The surface that this antibody Fv covers on FlbT, a probable flagellum biosynthesis repressor from Rhodopseudomonas palustris, is mostly helical. It offers leucine and isoleucine side chains interspersed with polar and charged groups.

Target sequence: MPLRVELKPFERIVIGQSVITNSDTRTTFLIDGDAPILREKDILTAETANTPVKRIYLCVQMMYLQNDIPAYQDLYLGFIKELIEAVPSFRETIEATSNHILSGNLYKALRELRPLIKREEELLSR

Starting binder sequence: VH: QVQLVQSGAEVKKPGASVKVSCKASGYDFSLAVYHWVRQAPGQGLEWMGYIGPKVRMIKYNEKFKGKATMTSDTSASTAYMELSSLRSDDTAVYYCARSESLISPSLRYWGQGTTVTVSS VL: DIVMTQSPSTLSASVGDRVTITCKASQSISKYLAWYQQKPGKAPKLLISDATTLQSGVPSRFSGSGSGTEFTLTISSLQPDDFATYFCQQNSFGTSTFGQGTKLEIK

All structures and binding outcomes described here are computed predictions, not measurements. Residues are numbered sequentially along each chain, without an antibody numbering scheme.

In the starting complex, heavy-chain Val33, Val55 and Leu102 gather around the target's own Leu102. Heavy-chain Met57 and Ile58 meet target Gln73, while heavy-chain Ile103 and light-chain Phe93 share target Ile80 and Ile84. This design is the current lead until a candidate displaces it.

The first candidate, heavy-chain Leu102Tyr, is expected to reduce affinity sharply. The original leucine, in CDR-H3, rests against target Leu102. With tyrosine, the binder has no reliable modelled position, so its contacts cannot be interpreted. A rigid, hydroxyl-bearing ring may simply be too large for this aliphatic contact.

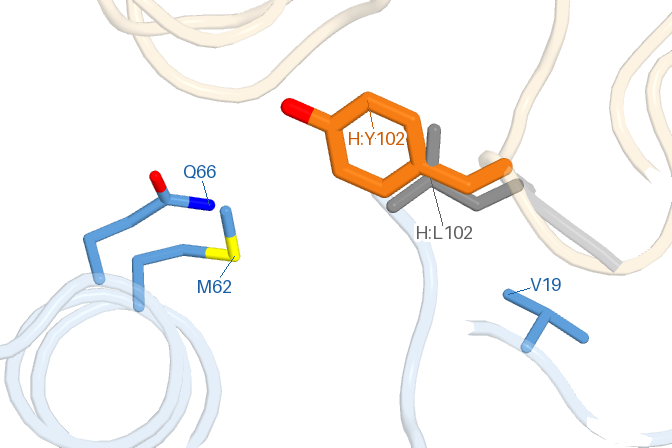
Heavy-chain Leu102Tyr, with the old binder overlaid on the new pose, showing the old side chain in gray, the new one in orange and target Val19, Met62 and Gln66 in blue. The close-ups each come from a single predicted structure, whose polar contacts are dashed; the description keeps to bonds found in a majority of the models.

Light-chain Phe93Val leaves predicted affinity about the same. In CDR-L3, phenylalanine lies against target Ile80, Lys81 and Ile84; valine keeps the first two and exchanges Ile84 for Leu77. Elsewhere, heavy-chain Met57 gains target Leu77, while heavy-chain Ser101 loses its hydrogen bond to target Glu95. Gains and losses appear to balance, and phenylalanine stays.

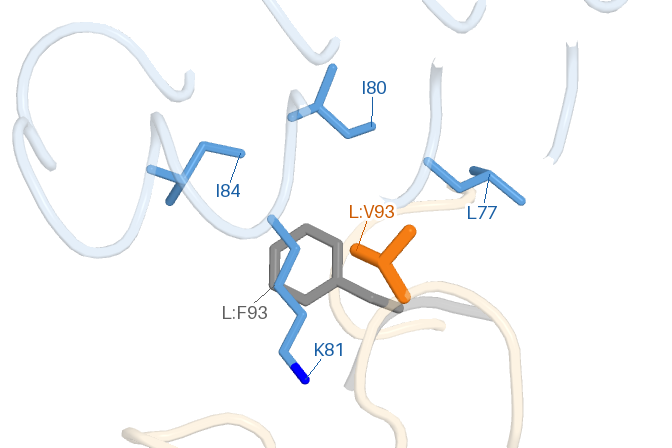
Light-chain Phe93Val with target Leu77, Ile80, Lys81 and Ile84.

With heavy-chain Val33Leu, the modelled interaction gets weaker. Either side chain at this CDR-H1 position touches target Leu102, but the surroundings shift. Despite some new contacts, hydrogen bonds disappear between heavy-chain Lys54 and the target Ser103 backbone, and between the heavy-chain Ile58 backbone and target Gln73. The extra bulk plausibly displaces neighbouring CDR-H2, and the swap is dropped.

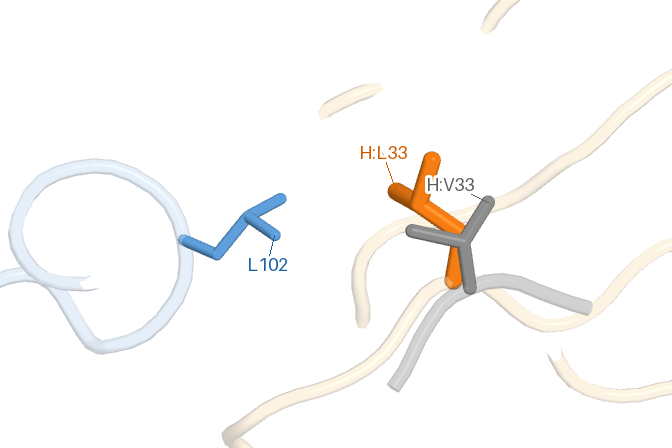
Heavy-chain Val33Leu beside target Leu102.

Heavy-chain Val55Ser outperforms the current lead in silico and replaces it. Serine preserves this CDR-H2 position's contacts with target Ile69 and Leu102. Heavy-chain Arg56 gains a hydrogen bond to the target Asn67 backbone and heavy-chain Leu31 reaches target Ser103, although heavy-chain Lys54 loses its hydrogen bond. A smaller, unbranched residue may let the loop settle more comfortably.

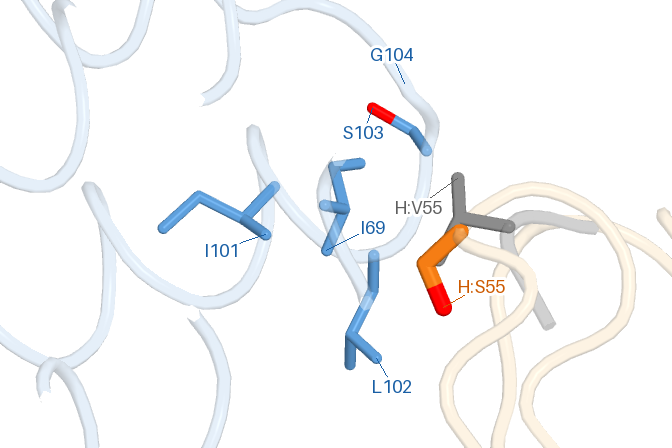
Heavy-chain Val55Ser with target Ile69, Ile101, Leu102, Ser103 and Gly104.

Heavy-chain Met57His makes the modelled interaction much weaker. Methionine extends from CDR-H2 across target Ile69 and Gln73, whereas the histidine candidate yields no trustworthy arrangement of the complex. A compact polar ring is probably a poor substitute for a flexible, largely nonpolar chain, so methionine remains.

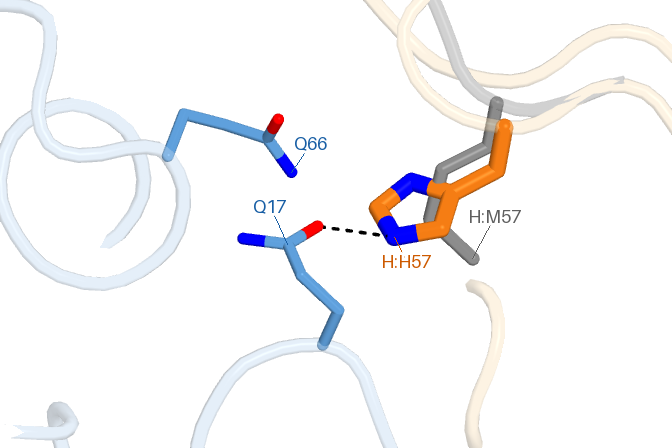
Heavy-chain Met57His with target Gln17 and Gln66, the old binder superimposed on the new pose.

For light-chain Asp50Gln, expected affinity is essentially unchanged. The CDR-L2 aspartate forms a salt bridge with target Arg91, which neutral glutamine only grazes. New hydrogen bonds may compensate, joining the heavy-chain Ile103 backbone to target Arg91 and light-chain Ser30 to target Glu85. The current lead keeps aspartate.

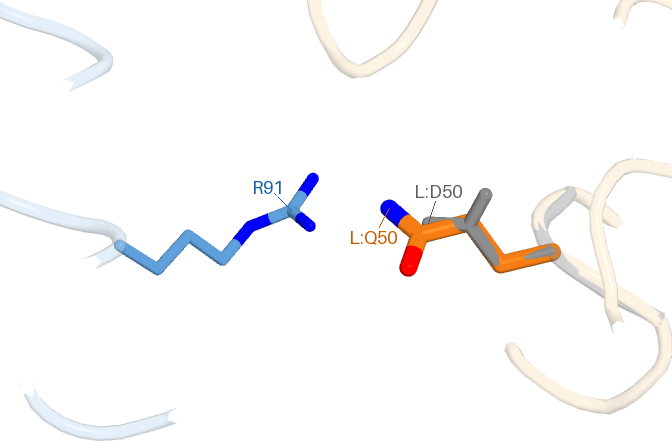
Light-chain Asp50Gln with target Arg91, the old binder superimposed on the new pose.

Heavy-chain Leu31Lys is expected to enhance affinity and is carried forward. Leucine in CDR-H1 leans on target Ser103, while lysine only brushes that residue and target Leu102. The contacts do not explain the gain, though a charged side chain could suit a partly exposed position better than a hydrophobic one.

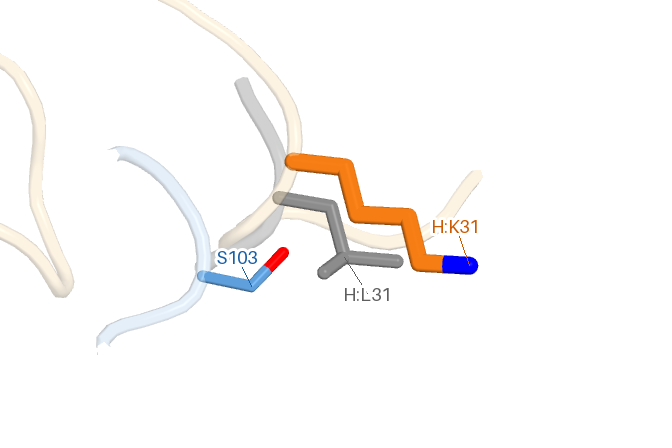
Heavy-chain Leu31Lys beside target Ser103.

The candidate bearing heavy-chain Met57Thr underperforms in silico and is set aside. Threonine still meets target Gln73 but gives up methionine's contact with target Ile69, probably for lack of reach. The hydrogen bonds from heavy-chain Ile58 to target Gln73 and from heavy-chain Ser101 to target Glu95 also vanish.

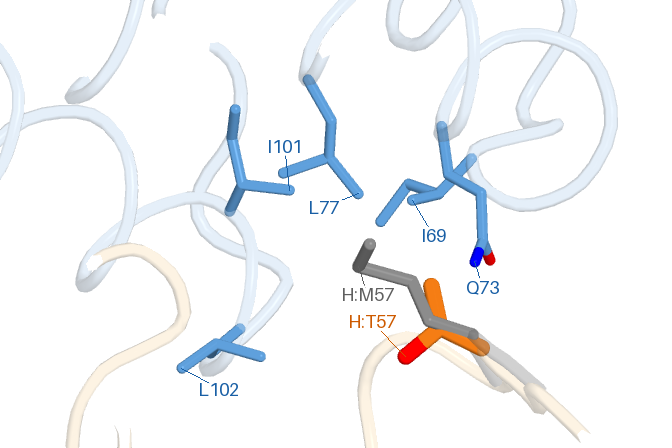
Heavy-chain Met57Thr with target Ile69, Gln73, Leu77, Ile101 and Leu102.

Heavy-chain Gly52Ala performs on a par with the current lead in silico. This CDR-H2 glycine has no consistent target contact, and alanine scarcely reaches target Leu102. Heavy-chain Ser55 loses a backbone-to-backbone hydrogen bond with that leucine, while heavy-chain Ile103 trades target Ile84 for Ile80. The added methyl seems to offer no net benefit and is not kept.

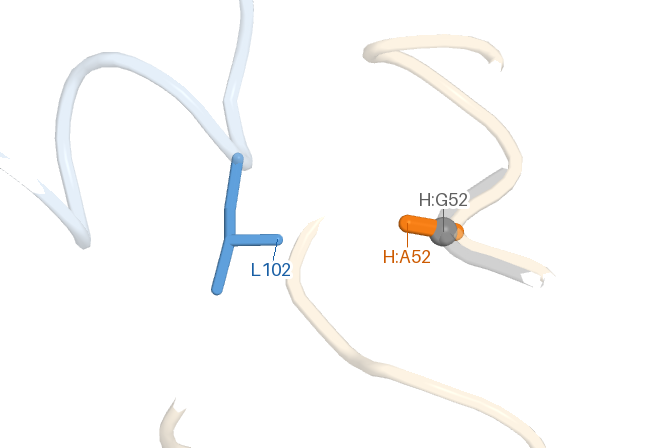
Heavy-chain Gly52Ala beside target Leu102.

After heavy-chain Ser30Asn, the modelled interaction gets slightly stronger, and this candidate becomes the current lead. Both polar residues sit at the CDR-H1 fringe, making only glancing contact with target Leu102 and Ser103. No contact change accounts for the small advantage.

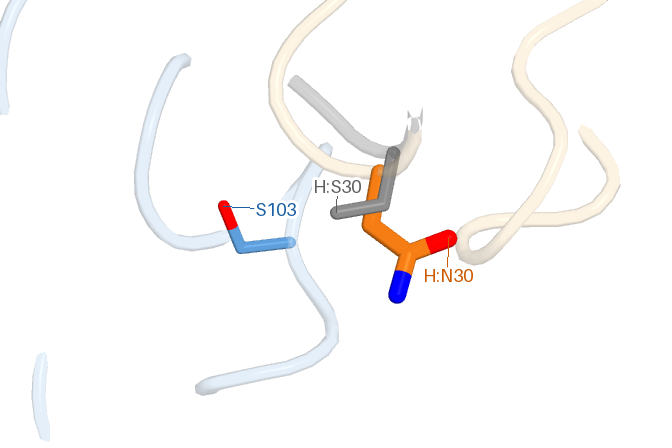
Heavy-chain Ser30Asn beside target Ser103.

Light-chain Lys31Arg has no appreciable effect on predicted affinity. Both side chains place a positive CDR-L1 charge near target Arg91, so any repulsion presumably persists. Lysine is retained.

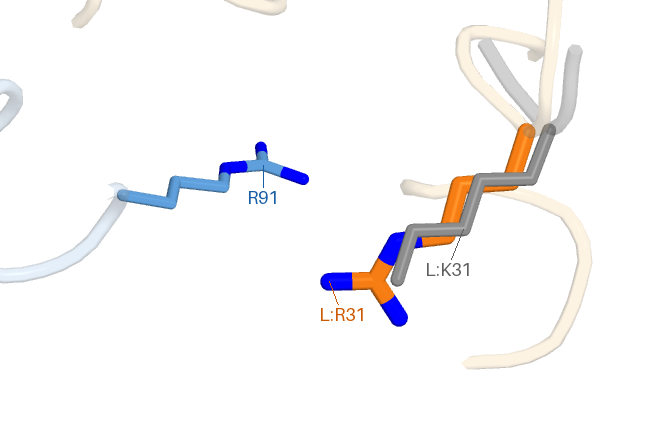
Light-chain Lys31Arg beside target Arg91.

Heavy-chain Met57Leu is expected to reduce affinity and is not adopted. Like methionine, leucine contacts target Ile69 and Gln73, but neighbouring heavy-chain Arg56 loses its hydrogen bond to the target Asn67 backbone. Taken with histidine and threonine, this suggests that the site favors methionine's long, unbranched shape, and that hydrophobicity alone is insufficient.

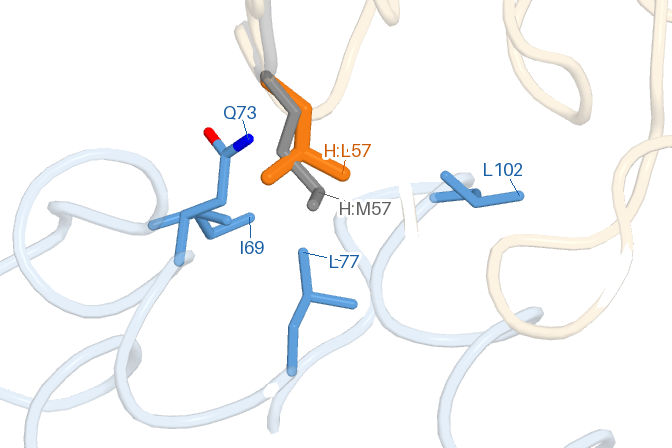
Heavy-chain Met57Leu with target Ile69, Gln73, Leu77 and Leu102.

A weaker modelled interaction follows heavy-chain Lys54Ile. Both CDR-H2 residues lie against target Ser103. Farther away, heavy-chain Ile103 loses contact with target Arg91, while heavy-chain Lys59 gains a salt bridge to target Asp74. These mixed changes give no clear cause, although a branched hydrophobe may fit this polar edge poorly. Lysine stays.

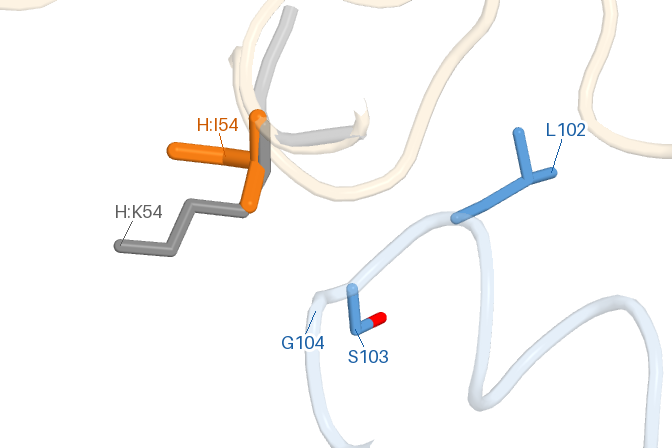
Heavy-chain Lys54Ile with target Leu102, Ser103 and Gly104.

Light-chain Phe93Ile slightly underperforms in silico and is passed over. Where phenylalanine spans target Ile80, Lys81 and Ile84, isoleucine merely skims Lys81. New polar contacts, including a hydrogen bond from light-chain Ser30 to target Glu85, may cushion the loss. Since the smaller valine is tolerated, staying seated on this patch seems to matter more than size or aromaticity.

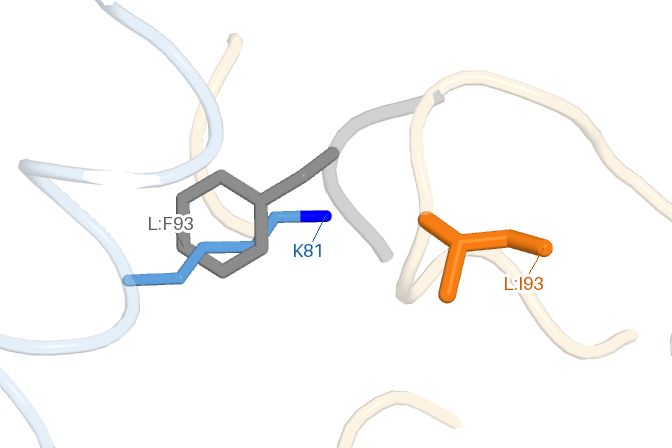
Light-chain Phe93Ile with target Lys81, the old binder superimposed on the new pose.

The best design overall carries heavy-chain Ser30Asn + Leu31Lys + Val55Ser, with the light chain unchanged. It far outperforms the starting binder in silico, and its interface is predicted with confidence.

Final binder sequence: VH: QVQLVQSGAEVKKPGASVKVSCKASGYDFNKAVYHWVRQAPGQGLEWMGYIGPKSRMIKYNEKFKGKATMTSDTSASTAYMELSSLRSDDTAVYYCARSESLISPSLRYWGQGTTVTVSS VL: DIVMTQSPSTLSASVGDRVTITCKASQSISKYLAWYQQKPGKAPKLLISDATTLQSGVPSRFSGSGSGTEFTLTISSLQPDDFATYFCQQNSFGTSTFGQGTKLEIK

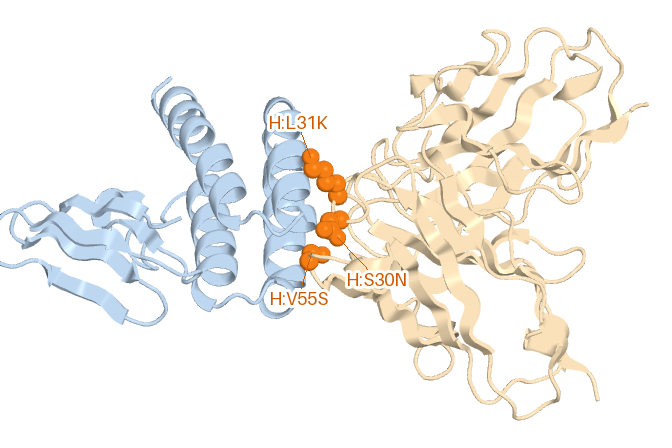
The whole final complex, with the target in pale blue, the binder in pale orange and the side chains that differ from the start as orange spheres.

For this target, the predictions favor closely fitted nonpolar side chains over the helices. Heavy-chain Val33 and Leu102 meet target Leu102, with the heavy-chain leucine also reaching target Leu77 and Ser98. Heavy-chain Ile103 covers target Ile84, Arg91, Ile94 and Glu95, flexible heavy-chain Met57 spans target Ile69 and Gln73, and light-chain position 93 suits a hydrophobe that stays on target Ile80 and Lys81. Hydrogen bonds from heavy-chain Arg56, Ile58 and Ser101 to target Asn67, Gln73 and Glu95, respectively, accompany this packing, whereas the salt bridge from light-chain Asp50 appears replaceable.

Around target Leu102 and Ser103, the predictions favor polar heavy-chain residues: a small serine at 55, lysines at 31 and 54 and, marginally, asparagine at 30. They argue against extra bulk at heavy-chain 33 or 102, branched hydrophobes at heavy-chain 31 or 54, and branched side chains or histidine at heavy-chain 57.